Client: Which surface does this nanobody cover on its target, an RNA polymerase sigma factor from the Terrabacteria group?

The target sequence, possibly a single domain, is: MGEEQPGSPASRDRVRFTTLWDDFGGRVFAYACRHVDHHTAQEVVSETFLVAWRRLPEVPDEALPWLLVVARNTMSNHRRTDRRRDALTEKMARIEQVAGSAPGADITVTDRAEVLAALAALTSTEREALLLTAWDGLSAAEAARVVGCSVPAMHVRLFRARRRMRTEAATESTTSTPLRVVPQPRSIR

The starting binder is: QVQLQESGGGLVQAGGSLRLSCTTSGRTSGIRMLSWFRQAPGEEREFVGAIHVKFGPTYYADSVKGRFTISRDNAKNTFYLQMNSLKTEDTAVYYCAAAKLIFFDFGPDVVDYWGQGTQVTVSS

Modelled complex:
Amino acid sequence: MGEEQPGSPASRDRVRFTTLWDDFGGRVFAYACRHVDHHTAQEVVSETFLVAWRRLPEVPDEALPWLLVVARNTMSNHRRTDRRRDALTEKMARIEQVAGSAPGADITVTDRAEVLAALAALTSTEREALLLTAWDGLSAAEAARVVGCSVPAMHVRLFRARRRMRTEAATESTTSTPLRVVPQPRSIR
Amino acid sequence: QVQLQESGGGLVQAGGSLRLSCTTSGRTSGIRMLSWFRQAPGEEREFVGAIHVKFGPTYYADSVKGRFTISRDNAKNTFYLQMNSLKTEDTAVYYCAAAKLIFFDFGPDVVDYWGQGTQVTVSS
Repeated sequence: MGEEQPGSPASRDRVRFTTLWDDFGGRVFAYACRHVDHHTAQEVVSETFLVAWRRLPEVPDEALPWLLVVARNTMSNHRRTDRRRDALTEKMARIEQVAGSAPGADITVTDRAEVLAALAALTSTEREALLLTAWDGLSAAEAARVVGCSVPAMHVRLFRARRRMRTEAATESTTSTPLRVVPQPRSIR
Repeated sequence: QVQLQESGGGLVQAGGSLRLSCTTSGRTSGIRMLSWFRQAPGEEREFVGAIHVKFGPTYYADSVKGRFTISRDNAKNTFYLQMNSLKTEDTAVYYCAAAKLIFFDFGPDVVDYWGQGTQVTVSS
């Protein structure tokens, strides 16, 4: 008799919040690591999810874009979005960690070194656009909101990213496995 | 079952420092938060601080921010509370705690597993 019953408002809130954390904590962390150092990224994750807890009724069913907007705003408050160390290896390790936890990412990663090299060739702006849409599953409009640019600017960034990825594929090995929608269809081998 | 065992309590003068340890054992795979609570005589257990197991973000009660630090040593299955600049009002029994769910309302009623507690006494 004394145990909390499933379906109470408090129980549902705790379960829903834990699900958000399990599903998206690593993705918010990887997003933050692309912009701030590791210690600050931990703070960003903590603050982002504290906002989500306080505003749980406002968190939509498609939670990731909402969480990433909060994370970006949190990082702006920290004033630590300046030039990160260009330790691409460290950034790519974060991306691999997130990719391993995302449903579609496991399917698309067989030529990891080639994919990492292609991503390294992009500008930071192009790479972020590509990762938000291809890996995080955001629409161009959602990605534009997260980064704070216009939708047409996001489409330009995506066009440039895809074009640059095709250039990298043209110098390729013959066995590239396409990322979701990220590798251009040019990986013909 | 998760077992938690605190150590490191004792007597310390105000302004001093003390480090508490909590060793975790048993079936810990479902644990998402590790935390410290404290209870002064005649008071309810109050939250001190927590760490999220997966990423390590920490959260602290306002009364201890800047003075207390939580850390982990995964190799030893040990979780620490470093207490600096201790005040007489920090005198309490300190409990480590583990929870299967994540919340930021940090009440003792959300804790799934408690340690036995270790006494910290801060003398003036």

Consultant: It covers a helical surface where the target's hydrophobic Phe17, Trp21, Phe29, Phe49, Leu50 and Trp53 lie alongside its polar Arg14, Thr18, Asp22, Gln42 and Ser46. Every structure and binding effect described here is computed, not measured. Numbering runs sequentially along each chain, without an antibody scheme. Mutations are always in the binder, and each candidate is built on the template, the best design so far.

Client: What does tyrosine in place of Phe55 do?

Consultant: It is predicted to be tolerated, and the template stays. Either ring in this CDR2 position lies against target Trp21, Gly25, Gly26 and Phe29. Tyrosine adds a hydrogen bond to that Gly26 backbone, with no evident benefit.

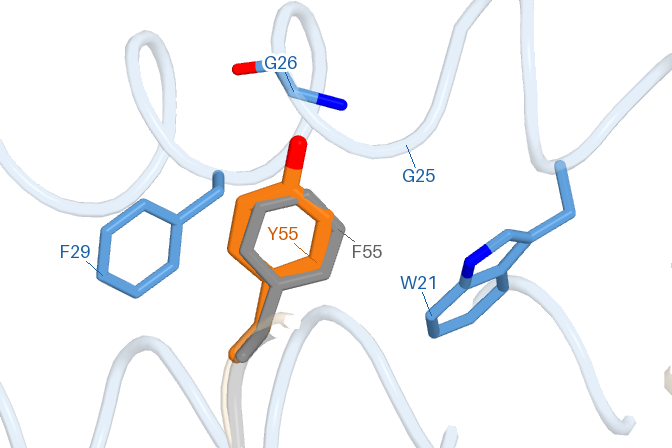
Tyrosine (orange) in place of Phe55 (gray), beside target Trp21, Gly25, Gly26 and Phe29 (blue). Dashes in these pictures mark polar contacts in a single prediction; the description keeps to bonds found in a majority of the models.

Client: And serine in place of Phe103, in CDR3?

Consultant: That is a predicted gain, and it becomes the template. Serine keeps the contact with target Arg14 and adds target Trp53, which binder Asp105 stops touching. Binder Leu101 also reaches that arginine, so removing the ring may let the loop settle differently.

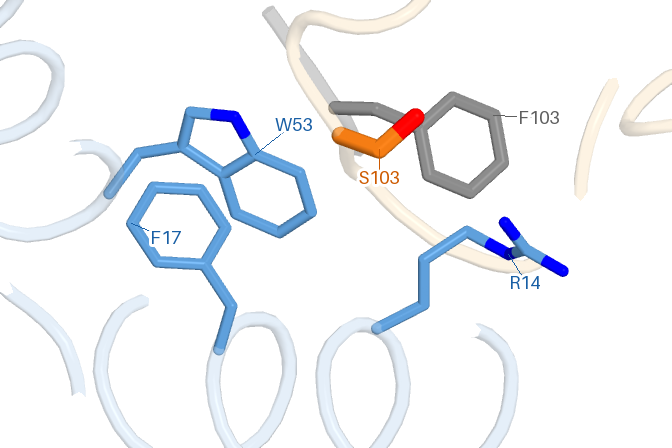
Serine in place of Phe103, with target Arg14, Phe17 and Trp53.

Client: What about threonine in place of Arg32, in CDR1?

Consultant: Predicted affinity decreases sharply. The arginine rests against target Thr18 and forms a salt bridge with target Asp22. This candidate cannot be placed reliably, but a short, neutral side chain presumably forfeits that charge pairing.

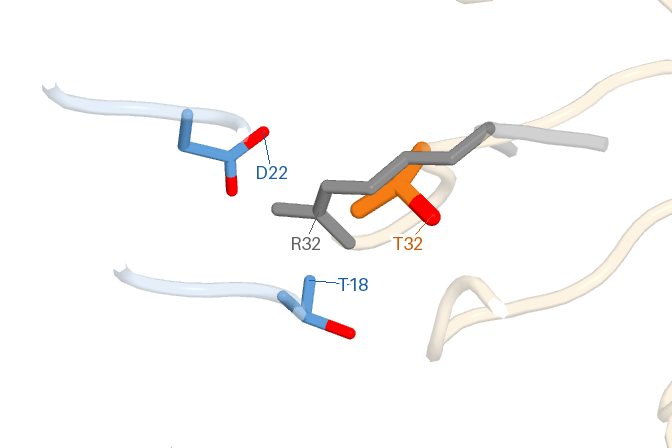
Threonine in place of Arg32, with target Thr18 and Asp22.

Client: Suppose we combine serine in place of Ile102, phenylalanine in place of Ser103 and alanine in place of Val110?

Consultant: These CDR3 mutations come out behind in the prediction. Position 102 keeps target Phe17 but loses target Trp21, while alanine still touches target Arg14. Reduced hydrophobic contact may contribute, as may restoring the less favored phenylalanine at 103.

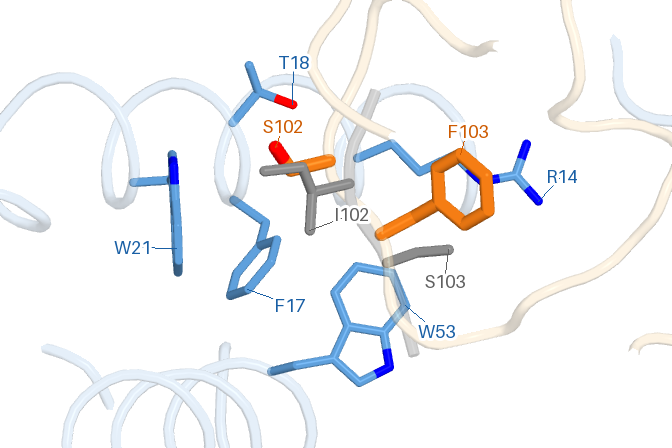
Serine in place of Ile102 and phenylalanine in place of Ser103, with target Arg14, Phe17, Thr18, Trp21 and Trp53.

Client: How does proline in place of Arg32 fare?

Consultant: It is expected to hurt, so arginine stays. Proline only grazes target Thr18, and the salt bridge to target Asp22 disappears. New backbone hydrogen bonds from binder Leu101 and Val110 to target Arg14 may explain why it costs less than threonine.

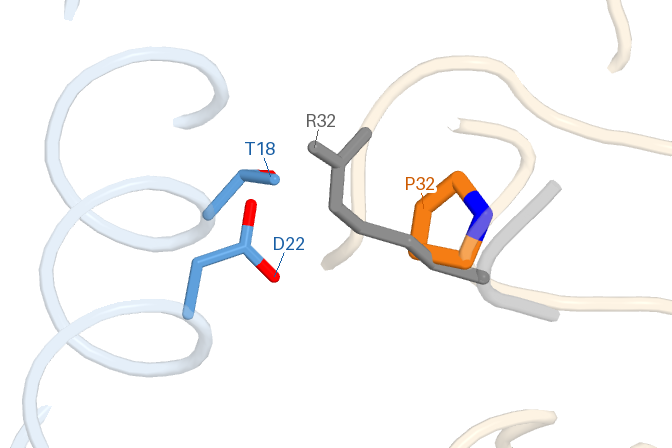
Proline in place of Arg32, with target Thr18 and Asp22.

Client: What about methionine in place of His52, phenylalanine in place of Ile102 and tyrosine in place of Asp109?

Consultant: The combination is predicted to be advantageous, and all three enter the template. In CDR2, methionine keeps histidine's contact with target Trp21 without its hydrogen bond. Phenylalanine, like isoleucine, meets target Phe17 and Trp21, while Tyr109 in CDR3 merely brushes target Arg14. A better hydrophobic fit around those aromatic rings is plausible, but no single mutation can take the credit.

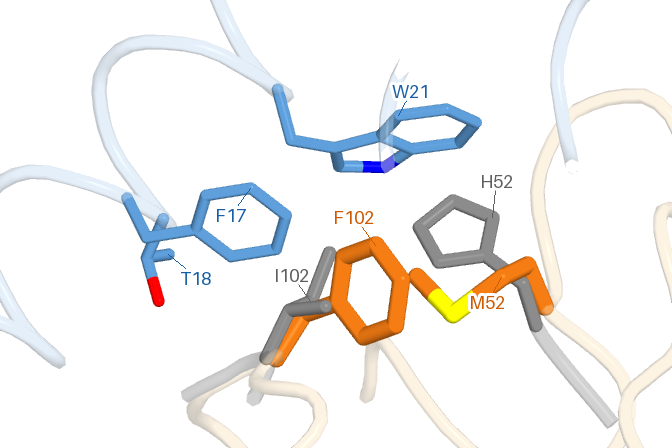
Phenylalanine in place of Ile102 and methionine in place of His52, with target Phe17, Thr18 and Trp21.

Client: And aspartate in place of Leu101, histidine in place of Phe102 and isoleucine in place of Val110?

Consultant: Together they give a predicted loss. Position 101 trades contact with target Thr18 for a salt bridge to target Arg14, but binder Asp105 loses its own bridge there. Isoleucine still touches that arginine. The exchange may gain little, and the more polar histidine may suit target Phe17 and Trp21 less well.

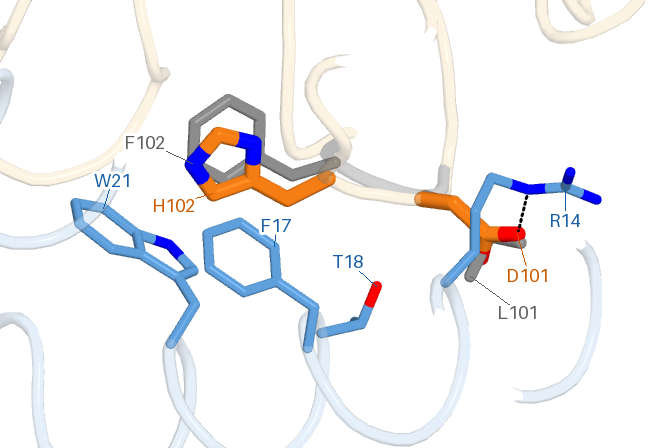
Histidine in place of Phe102 and aspartate in place of Leu101, with target Arg14, Phe17, Thr18 and Trp21.

Client: What follows from lysine in place of Arg32, tyrosine in place of Met52 and glutamate in place of Tyr109?

Consultant: They are predicted to be severely damaging. Lysine preserves the bridge to target Asp22, and glutamate remains peripheral, but tyrosine hardly reaches target Trp21. Binder Phe55 also loses its backbone hydrogen bond to target Gln42, and binder Tyr59 leaves target Ser46, suggesting that CDR2 sits less snugly.

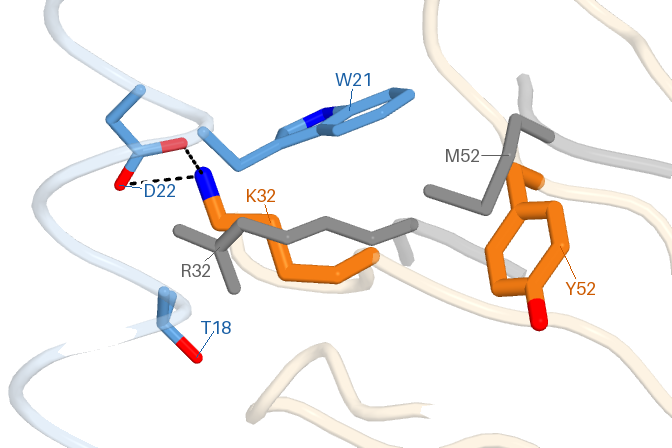
Lysine in place of Arg32 and tyrosine in place of Met52, with target Thr18, Trp21 and Asp22.

Client: How about valine in place of Phe55, tyrosine in place of Leu101 and tryptophan in place of Ser103?

Consultant: This candidate comes out far behind in the prediction. Valine loses target Gly25 and Gly26 and the backbone bond to target Gln42. Tyrosine touches more of the target than leucine does, and tryptophan keeps serine's partners. Short reach at 55 or bulk at 103 could be responsible.

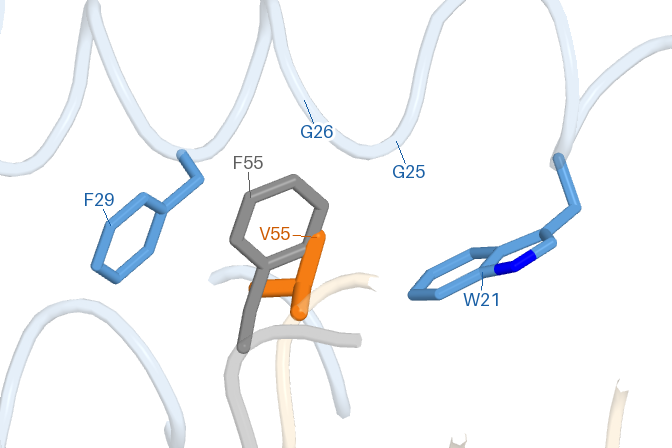
Valine in place of Phe55, with target Trp21, Gly25, Gly26 and Phe29.

Client: And leucine in place of Phe55, glutamate in place of Ser103 and valine in place of Phe104?

Consultant: Predicted affinity is essentially unchanged, so the template stands. Leucine loses target Gly26 but preserves the bond to target Gln42, and valine loses target Phe49. Glutamate takes over binder Asp105's salt bridge to target Arg14. New hydrogen bonds to target Ser46 and Trp53 may offset the lost packing.

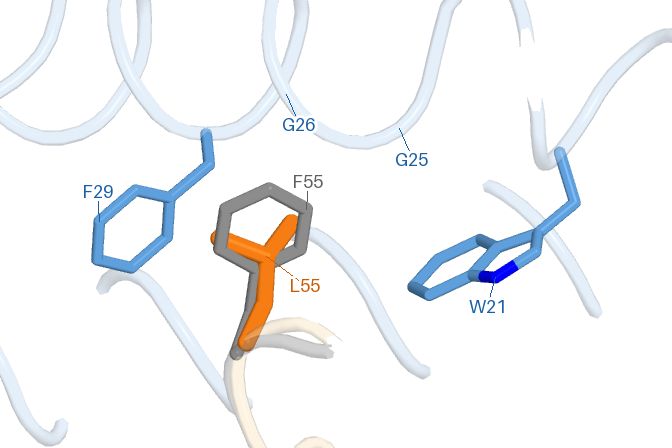
Leucine in place of Phe55, with target Trp21, Gly25, Gly26 and Phe29.

Client: What of lysine in place of Arg32 and tyrosine in place of Met52, now with leucine in place of Lys54?

Consultant: That is a large predicted loss, with no dependable model of the complex. In the template, binder Lys54 only skims target Trp21. The other two mutations now appear in two poor candidates, which casts suspicion on them without separating their effects.

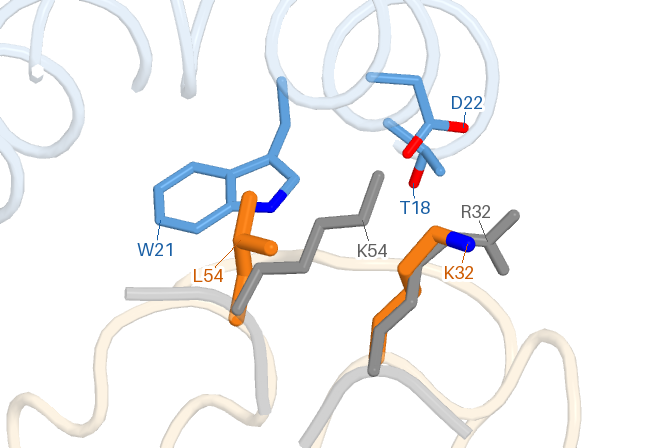
Lysine in place of Arg32 and leucine in place of Lys54, with target Thr18, Trp21 and Asp22.

Client: Within CDR2, what about leucine in place of both Met52 and Lys54, plus histidine in place of Tyr59?

Consultant: The set is expected to hurt badly. The template's Met52 and Tyr59 lie against target Trp21 and Ser46 respectively. This candidate's placement is too uncertain for contacts to explain the result.

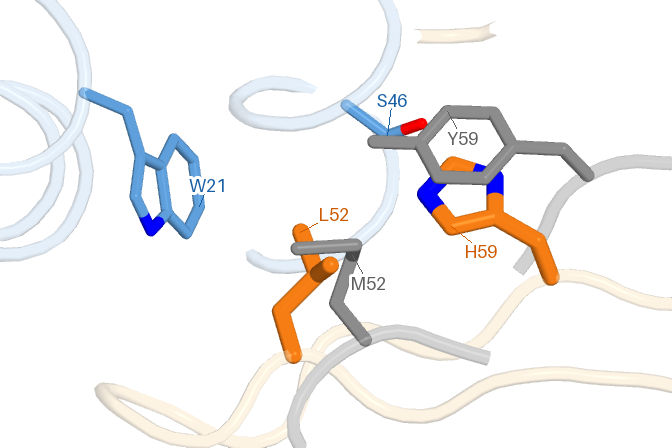
Histidine in place of Tyr59 and leucine in place of Met52, with target Trp21 and Ser46.

Client: What does serine in place of Phe102 do alone?

Consultant: Predicted affinity decreases steeply, and no trustworthy binding arrangement emerges. A small polar side chain probably cannot cover target Phe17 and Trp21 as the ring does, consistent with the earlier serine here.

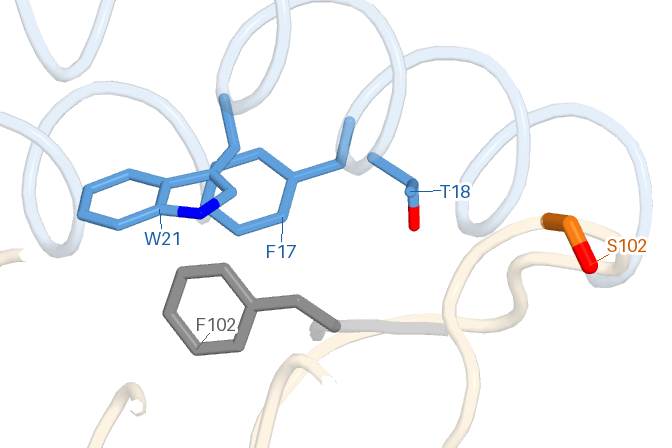
Serine in place of Phe102, overlaid on the template's pose, with target Phe17, Thr18 and Trp21.

Client: And methionine in place of Phe55?

Consultant: It comes out level in the prediction, and phenylalanine stays. Methionine reaches the same four target residues and retains the backbone bond to target Gln42, so an aromatic ring seems unnecessary here.

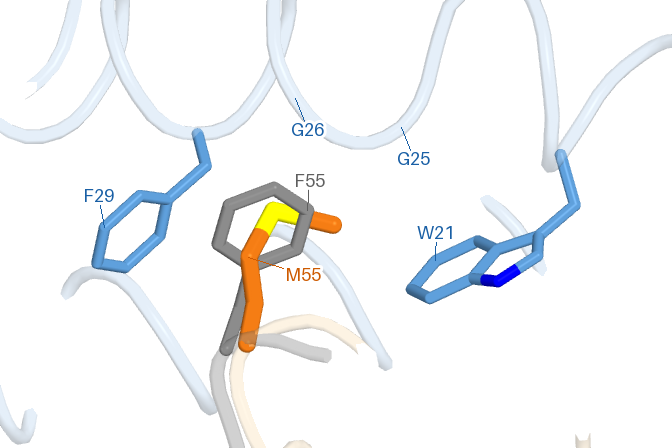
Methionine in place of Phe55, with target Trp21, Gly25, Gly26 and Phe29.

Client: How does leucine in place of Phe104 fare?

Consultant: It is expected to help, and joins the template. Leucine occupies the same patch of target Phe17, Phe49, Leu50 and Trp53. Binder Pro57 gains target Val45, binder Phe102 adds packing against target Thr18, and binder Tyr59 bonds to the target's Ser46 backbone. The smaller side chain may allow closer seating, although binder Asp105 loses its bridge to target Arg14.

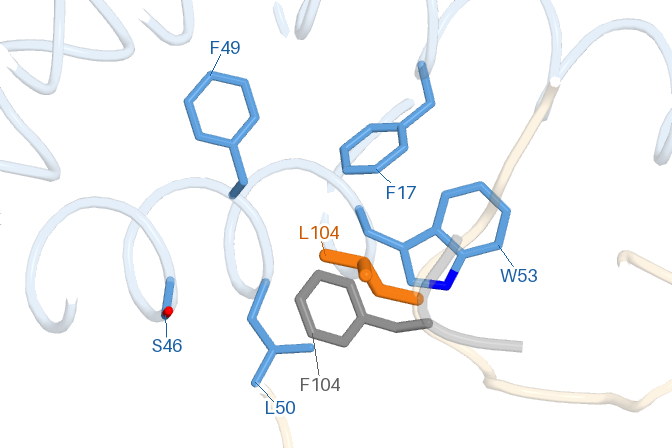
Leucine in place of Phe104, with target Phe17, Ser46, Phe49, Leu50 and Trp53.

Client: What about aspartate in place of Phe55, histidine in place of Gly56 and tryptophan in place of Ser103?

Consultant: They are predicted to be highly damaging, and the new contacts are unclear. Aspartate would bring charge against target Trp21 and Phe29, while histidine near target Gln42 and tryptophan near target Trp53 might crowd the interface.

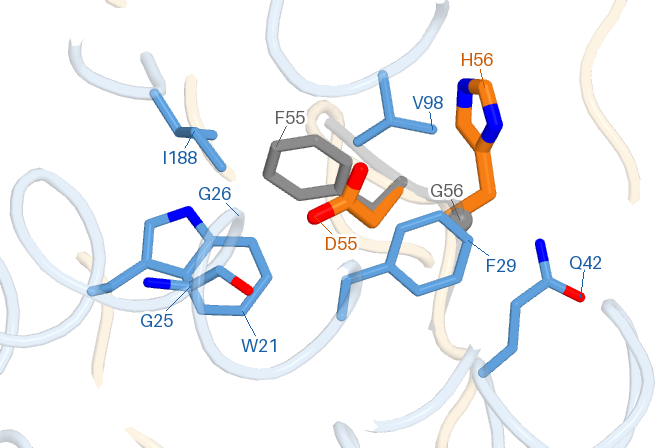
Aspartate in place of Phe55 and histidine in place of Gly56, overlaid on the template's pose, with target residues including Trp21, Gly25, Gly26, Phe29 and Gln42.

Client: And leucine in place of both Pro57 and Tyr59, with lysine in place of Leu101?

Consultant: This brings a heavy predicted loss, with no reliable docking position. The template's Pro57 and Tyr59 both meet target Ser46, and replacing them may disturb CDR2. Lysine might also be repelled by target Arg14.

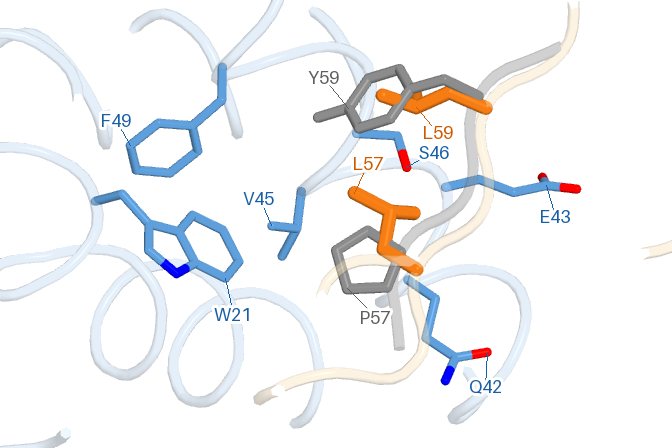
Leucine in place of both Pro57 and Tyr59, overlaid on the template's pose, with target Trp21, Gln42, Glu43, Val45, Ser46 and Phe49.

Client: Which candidate ranks highest overall?

Consultant: The one with methionine in place of His52, phenylalanine in place of Ile102, serine in place of Phe103, leucine in place of Phe104 and tyrosine in place of Asp109. It comes out far ahead of the start in the prediction, with moderate confidence in its modelled interface.

Its sequence is: QVQLQESGGGLVQAGGSLRLSCTTSGRTSGIRMLSWFRQAPGEEREFVGAIMVKFGPTYYADSVKGRFTISRDNAKNTFYLQMNSLKTEDTAVYYCAAAKLFSLDFGPYVVDYWGQGTQVTVSS

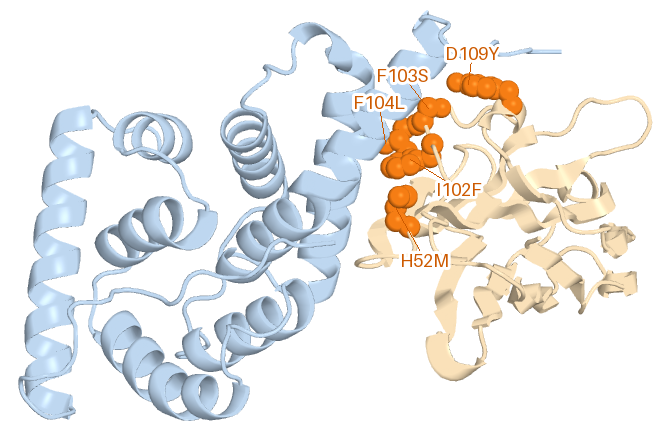
The whole final complex, with the target pale blue, the binder pale orange and side chains that differ from the start as orange spheres.

Client: So what does this target want from a binder?

Consultant: The predictions favor hydrophobic cover for its aromatic surface, flanked by binder Arg32 pairing with target Asp22. In CDR3, that means phenylalanine at 102 against target Phe17 and Trp21, a small serine at 103, and leucine at 104 against target Phe17, Phe49, Leu50 and Trp53. In CDR2, position 55 accepts phenylalanine, tyrosine or methionine across target Trp21 and Phe29, with binder Met52, Pro57 and Tyr59 completing the contact. A salt bridge to target Arg14 appears dispensable.

The predictions argue against threonine or proline at binder position 32, serine at 102 and phenylalanine at 103. Less certainly, because these appear only in combinations, they disfavor tyrosine at 52, valine or aspartate at 55, charge at 101 and tryptophan at 103.